# Designing a minibinder against a tick dehydrogenase

The target is dehydrogenase/reductase SDR family member 6, from Ixodidae.

Target sequence: MLQASVTDGAIVNVSSRAANDCLTGFSVYSACKAAVVSFTRCMAAELAKRHIRCNAVLPGLTETPPVLRMGDQRRNALCATIPVGRLASTREIAQVVAFLCSPESSYVVGAAWVVAGGKQ

Starting minibinder: SFADFFGEDATVDEDGNVTVRIGDTEALIQNAEPADESEDALLRILRQMGRLHKAIRRFVERVERKRQ

Backbone model:
């Protein structure tokens, strides 16, 4: 159905939900992540006519090695702040990234997708 | 890591960016973490943005060259 040349390339920049949030002690980190979102939108507009899509994923709290090394009490407190009641797995984030890299997302251009289990 | 998720079809560059082919589509995945260096916070942001832009420019050139 789609022409093979409609999407010749896809870029996914991994930012963070912190781009949209105010975490005390993380001002530079949040600013860096917000810069990535703005950069992504501009590049998406510039690259679209060259058949390259560009999108950002903004993961929430994810079961990475540092998080897995936390004590149960701290991890449970983090989970309580998440509407679905648990952290994301790394696979859950990777599957969204894979979708945005695939031709199945051919009309997704310049998106900044929060993937955070309902946490804003 | 993303390289682990995508397996043998993925390559990882010196900055940790992952390139993978999905069907006929080339994909670039960048993990935009600020550098953990002793530099000023503003310099870390500028270096991060510079690395993202450089990787994109190289990726675009490669994608367009393969179209030819």
């Amino acid at each position: 159905m789609l022409q093979a040349s409609v999407t010749d390339g896809a870029i996914v920049n991994v930012s963070s939900r912190a781009a949209n949030d105010c975490l005390t002690g993380f001002s530079v980190y949040s600013a860096c992540k917000a810069a990535v979102v703005s950069f992504t939108r501009c590049m998406a507009a510039e690259l679209a006519k060259r058949h390259i899509r560009c999108n950002a994923v903004l993961p929430g709290l994810t079961e990475t090695p540092p998080v897995l090394r936390m004590g149960d009490q701290r991890r449970n407190a983090l989970c309580a702040t998440i509407p679905v009641g648990r952290l994301a797995s790394t696979r859950e984030i990777a599957q969204v990234v894979a979708f945005l890299c695939s031709p199945e997302s051919s009309y997704v251009v310049g998106a900044a997708w929060v993937v955070a289990g309902g946490k804003q | 890591s993303f390289a682990d998720f995508f397996g043998e079809d993925a390559t990882v560059d010196e900055d940790g960016n992952v390139t993978v082919r999905i069907g006929d589509t080339e994909a670039l995945i960048q993990n935009a973490e600020p550098a953990d260096e002793s530099e000023d916070a503003l310099l870390r942001i500028l270096r991060q943005m510079g690395r993202l832009h450089k990787a994109i420019r190289r990726f675009v050139e490669r994608v367009e060259r393969k179209r030819q």

All structures and binding changes here are computed, and none has been confirmed by measurement.

## The first helix and the strands

Introduced into the binder, F5V and T25V give a predicted affinity that is essentially conserved. In the first helix, F5 lies against target R91, A94 and Q95, while the smaller valine reaches only A94. In the third strand, V25 gives up threonine's hydrogen bond to the target's T7 backbone, but keeps G9 and adds P103.

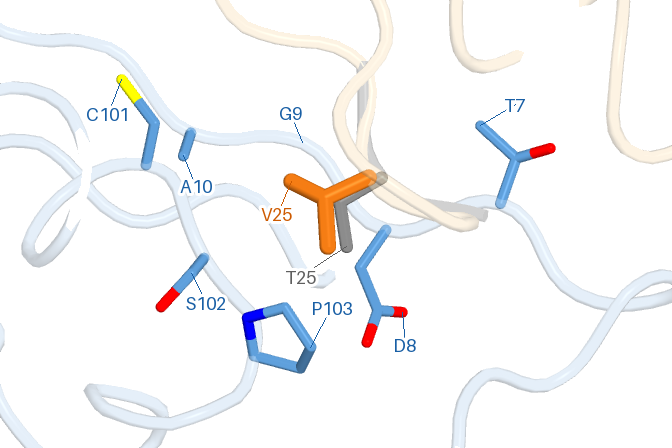
T25V near target T7, G9 and P103, with the old side chain gray, the new one orange and target residues blue. Only one of the repeated predictions is pictured each time, with dashes for its possible hydrogen bonds; only those that persist from model to model count as bonds in the text.

The N31K variant is expected to keep the affinity of the reference, still the starting design. In the loop after the third strand, N31 only grazes target V14 and K33. Lysine settles against V14, but binder E33 loses its salt bridge to target K33, perhaps cancelling any benefit.

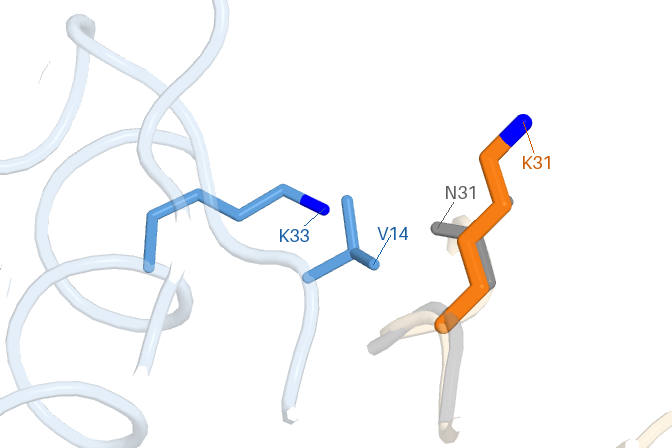
N31K beside target V14 and K33.

The modelled interaction between the target and the I22L variant is largely unaffected. Both isomers pack from the second strand onto target C101 and S102, so branching seems to matter little here.

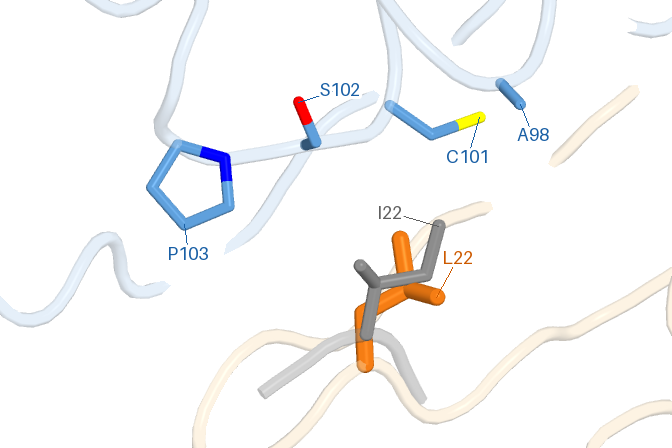
I22L beside target C101 and S102.

With L28E and L52E, this binder is predicted to grip the target worse, and no reliable pose emerges. L28 pairs its backbone with target A10 and V12 and rests on I11, while L52, in the second helix, touches target V36 and F39. Burying negative charge there is probably costly, though either edit could be responsible.

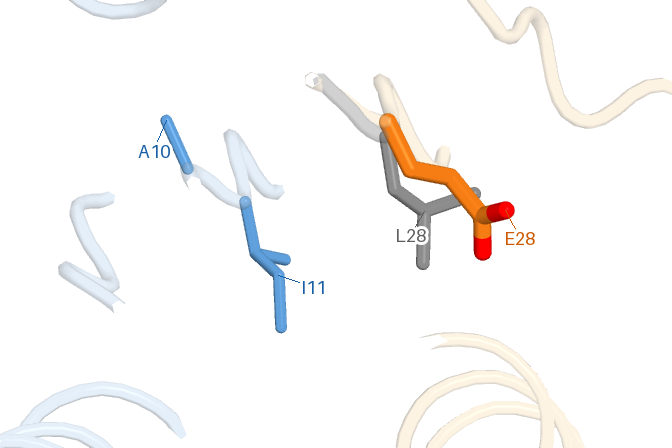
L28E with target A10 and I11.

Under F5V alone, the computed affinity hardly moves. Valine leaves target R91, A94 and Q95 and just brushes A98, while binder F6 picks up target V97. The ring at position 5 appears dispensable.

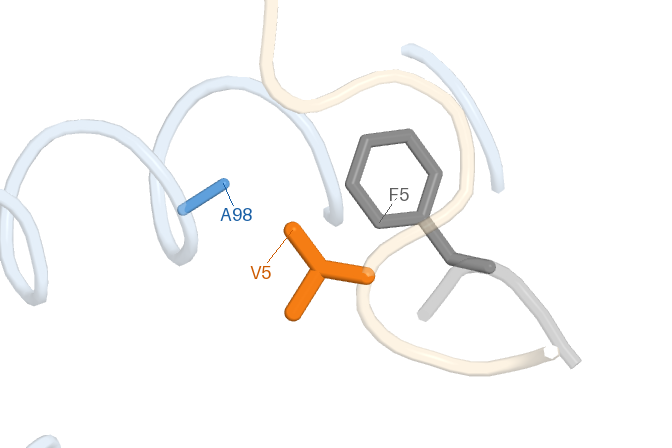
F5V near target A98, with the old binder laid onto the new pose.

## The second helix and the strand beside it

Introduced together, V60Y and R67N leave the predicted affinity about the same. Tyrosine trades valine's contact with target L47 for packing and a hydrogen bond with R50, keeping I52. Near the helix's end, asparagine loses arginine's salt bridge to target D8 and hydrogen bond to the R50 backbone, bonding to the T7 backbone instead. These exchanges may roughly balance.

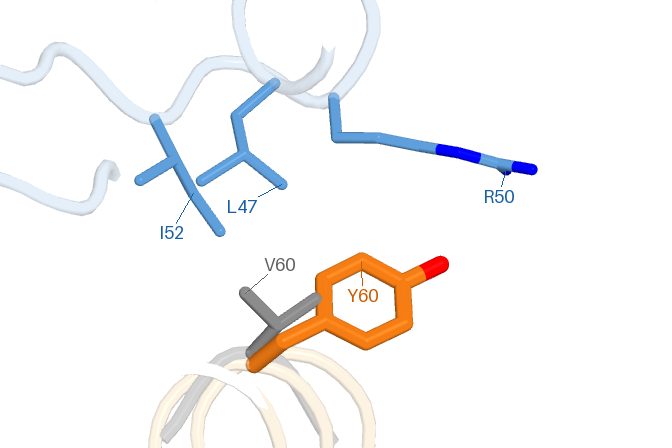
V60Y among target L47, R50 and I52.

The F59W variant should, by prediction, match the reference in affinity. Tryptophan covers target G9, A10 and I11 as phenylalanine does and extends to I52. Binder V63 loses target I52 and D8, so the larger ring may simply take over a neighbor's work.

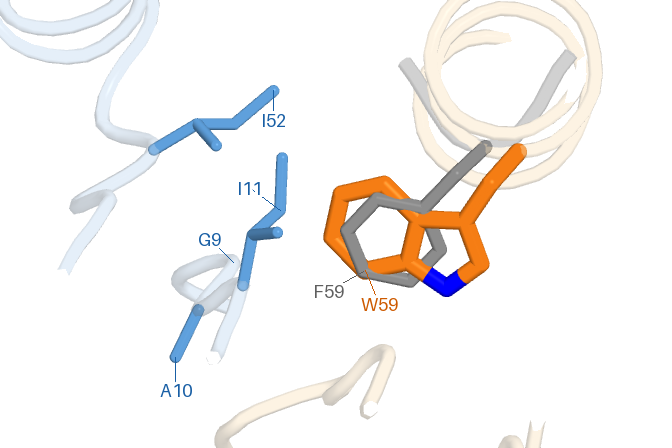
F59W against target G9, A10, I11 and I52.

The computed interaction with the L28V and M49V variant is about unchanged. V28 preserves the strand's backbone pairing and its contact with target I11, consistent with valine's liking for strands. In the helix, V49 loses methionine's reach to target A35 and V36 but retains F39.

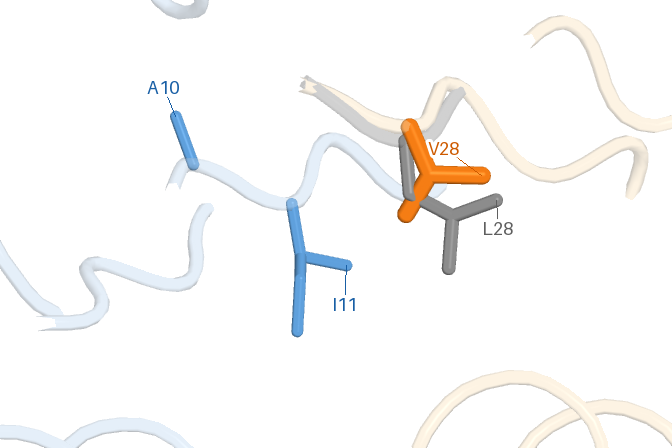
L28V beside target A10 and I11.

With L28V and H53N, the binder is expected to hold the target about as well as before. Valine again keeps leucine's contacts, and asparagine touches target F39 as histidine does. Position 53 evidently does not need its ring.

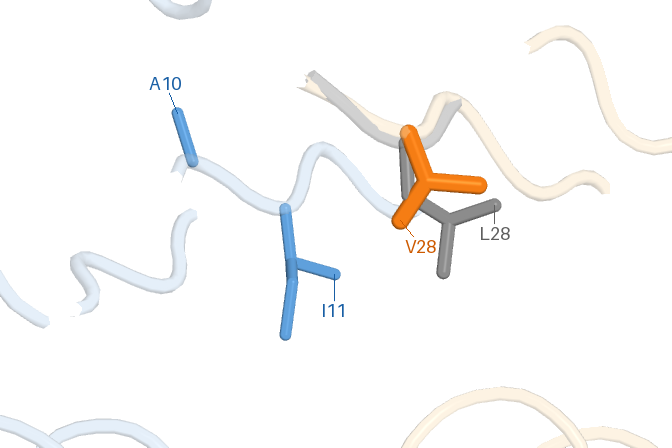
L28V with target A10 and I11.

Under A27M, the predicted affinity moves downward, and the complex has no dependable pose. Alanine sits in the pairing strand with its methyl group against target C101. Methionine probably needs more room than this spot offers.

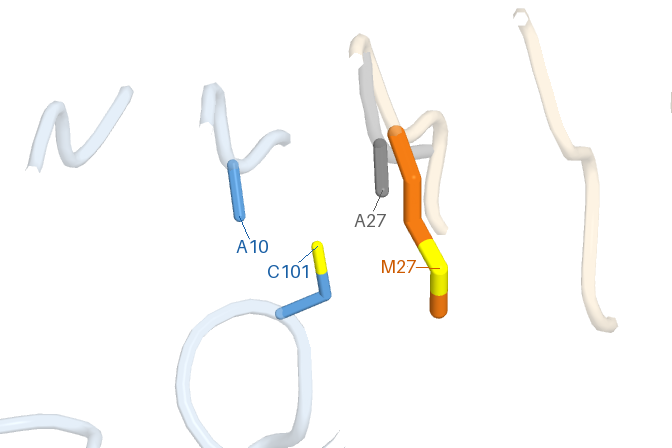
A27M near target A10 and C101.

Introduced into the binder, R67H gives a modelled affinity close to that of the reference. Histidine still touches target D8, but lacks arginine's salt bridge to it and hydrogen bond to the R50 backbone. As with asparagine, the loss is tolerated, perhaps because water competes for polar groups at the rim.

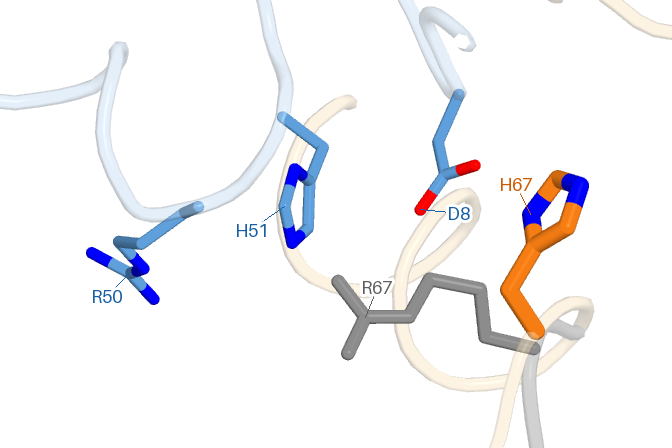
R67H near target D8, R50 and H51.

## The center of the interface and the connecting loop

The L52Q variant is predicted to gain affinity for the target, and becomes the reference. Leucine packs on target V36 and F39, whereas glutamine only skims F39, so local packing does not explain the gain. Contacts shift elsewhere: binder D24 forms a backbone bond with target D8, while binder A32 loses its bond with V14. Unlike the glutamate tried earlier, glutamine is polar without carrying a charge.

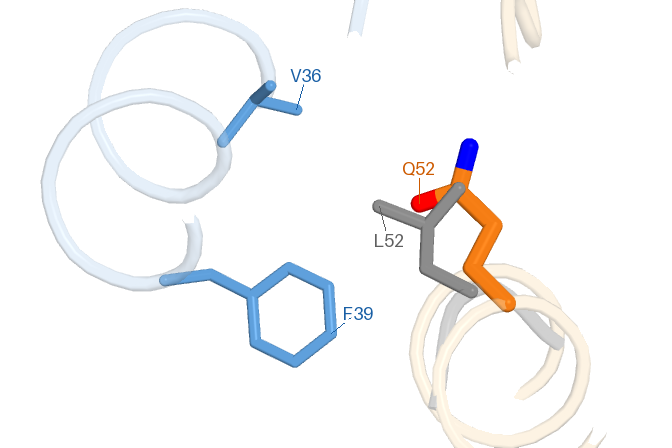
L52Q beside target V36 and F39.

The modelled interaction benefits when Q30L and H53A are added, and both carry forward. L30 keeps the backbone pairing with target V12 and V14, and replaces glutamine's hydrogen bond to N13 with packing on I11 and N13. A53 largely withdraws from target F39. Better hydrophobic cover for target I11 is a plausible explanation, but neither edit is tested alone.

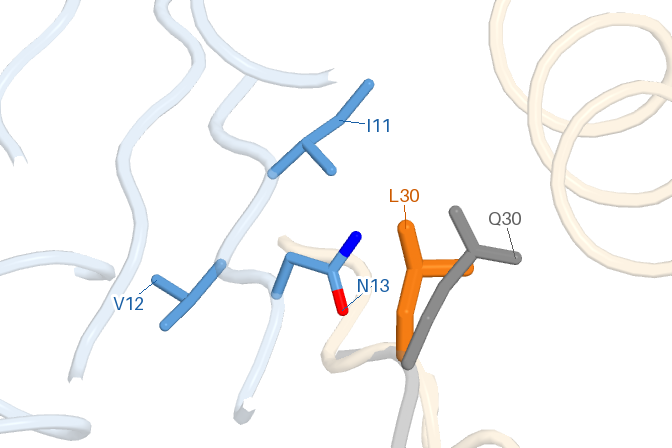
Q30L beside target I11, V12 and N13.

With N31K and R44S, this binder is predicted to grip the target better, and both edits join the reference. Lysine rests on target V14, where asparagine has no stable contact, and binder P34 regains target C32. Position 44, in the second helix, has no lasting target contact before or after. N31K alone made little difference in the starting design, so the gain could depend on R44S or on the edits adopted since.

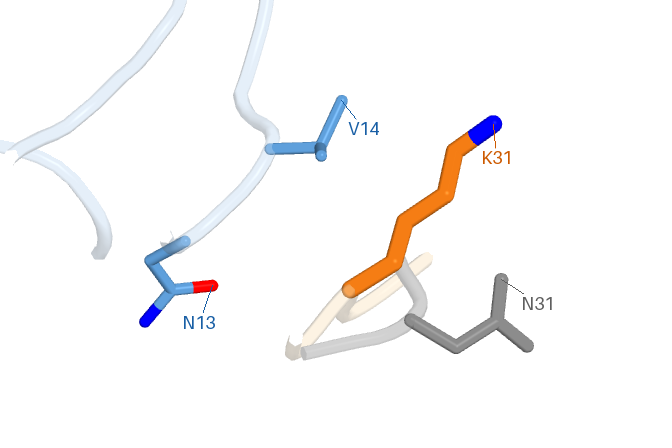
N31K beside target N13 and V14.

## The helices and the pairing strand

Under F5L and I45E, the computed affinity falls. L5 keeps only target A94, and E45 shifts from isoleucine's contact with target C32 to V36. The binder's loop also loses its links to target V14 and K33. Since valine is tolerated at position 5 in the starting design, the new charge on a hydrophobic patch is the likelier cause.

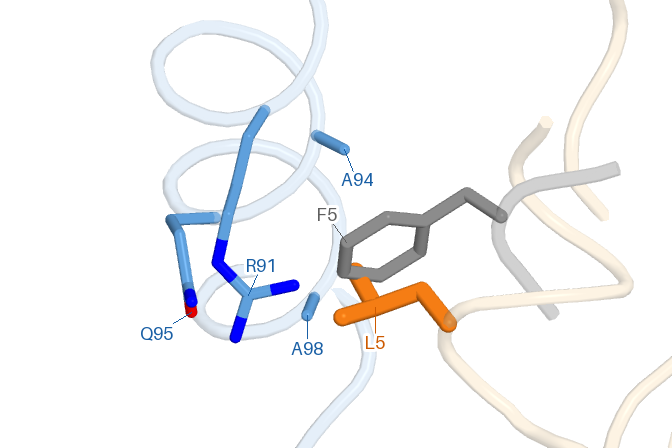
F5L near target R91, A94, Q95 and A98.

Introduced into the reference, A27I and L28A give a predicted affinity that is severely compromised. I27 keeps target C101 but loses A10, while A28 preserves the backbone pairing. Binder F2 also lets go of target V14 and V97. Crowding at position 27 would fit the methionine result, though alanine at 28 may also weaken the strand.

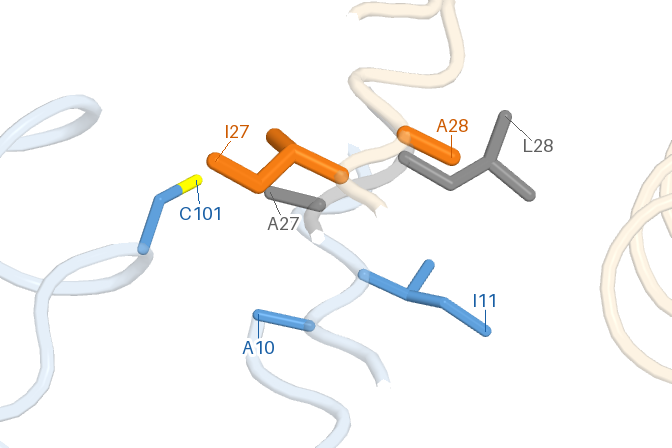
A27I and L28A with target A10, I11 and C101.

The L30F and S38A variant is expected to lose a great deal of affinity. F30 keeps the backbone pairing and target N13 but no longer packs on I11. In the loop, S38 only grazes target V28, and alanine makes no lasting contact. A poorly fitting ring is the natural suspect, although the serine could matter for the loop's shape.

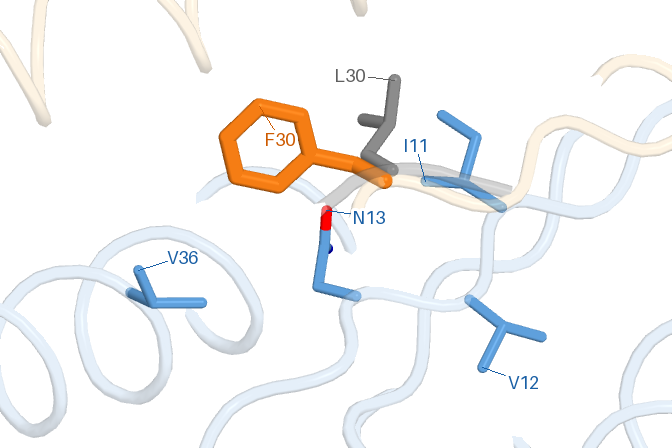
L30F among target I11, V12, N13 and V36.

The predicted interaction between the target and the I29Y variant suffers. Isoleucine packs from the strand onto target V97 and C101. Tyrosine keeps V97 but trades C101 for V14, which binder F2 loses, suggesting that the ring intrudes on its neighbor's space.

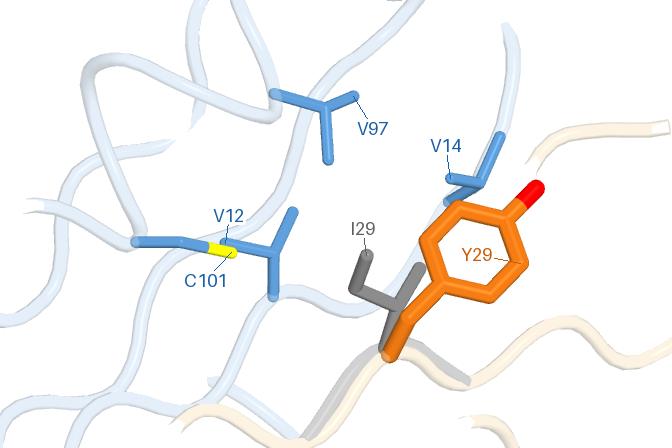
I29Y among target V12, V14, V97 and C101.

With V60Y, the modelled grip stays about the same, and the reference stands. Tyrosine again swaps target L47 for packing and a hydrogen bond with R50, while keeping I52. Binder E64 loses its salt bridge to R50, so one polar contact seems to replace another.

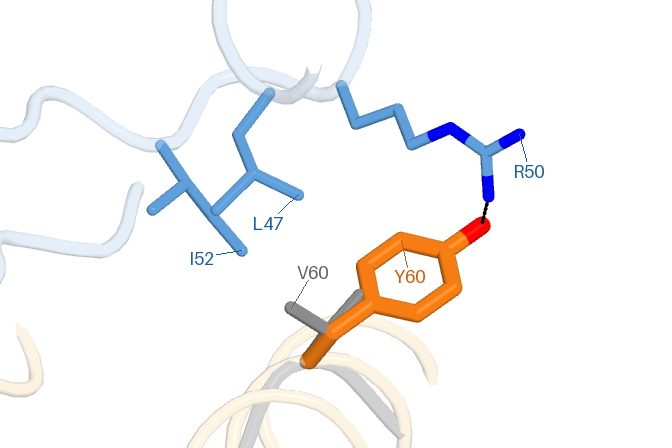
V60Y beside target L47, R50 and I52.

## The whole interface

The best design carries Q30L, N31K, R44S, L52Q and H53A. It has a confidently modelled interface and is predicted to bind far better than the start.

Final sequence: SFADFFGEDATVDEDGNVTVRIGDTEALILKAEPADESEDALLSILRQMGRQAKAIRRFVERVERKRQ

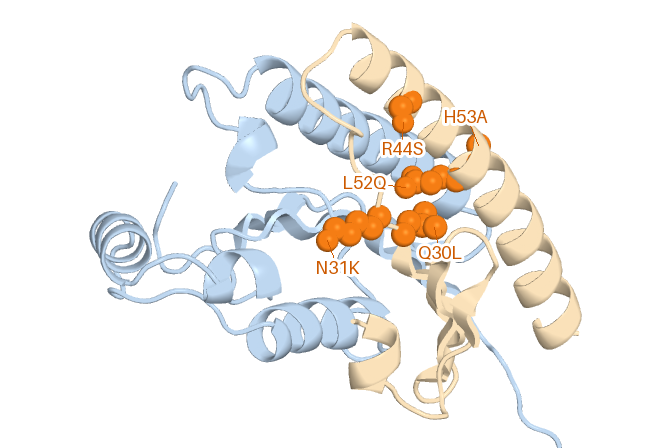
The final complex, with the target pale blue, the binder pale orange and side chains that differ from the start as orange spheres.

The predictions favor a binder that pairs a strand with the target's D8 to V14 stretch, through the backbones of binder positions 26, 28 and 30. Side chains here seem to need a close fit: small alanine at 27, leucine or valine at 28, isoleucine at 29 against target V97 and C101, and leucine at 30 against target I11.

Hydrophobic packing surrounds this strand. Binder F2, F6 and I22 cover the target's A94 to S102 region. Along the second helix, I45 meets target C32, M49 and I56 meet F39, and an aromatic residue at 59 covers G9 to I11. Position 52 favors neutral, polar glutamine, which in the final model hydrogen-bonds to target N13. Lysine at 31, serine at 44 and alanine at 53 are favored only as parts of paired edits.

Positions 5, 25, 60 and 67 are more forgiving. The predictions argue against larger side chains at 27 and tyrosine at 29. Less certainly, because these edits come in pairs, they also disfavor alanine at 28, phenylalanine at 30 and glutamate at 28, 45 or 52.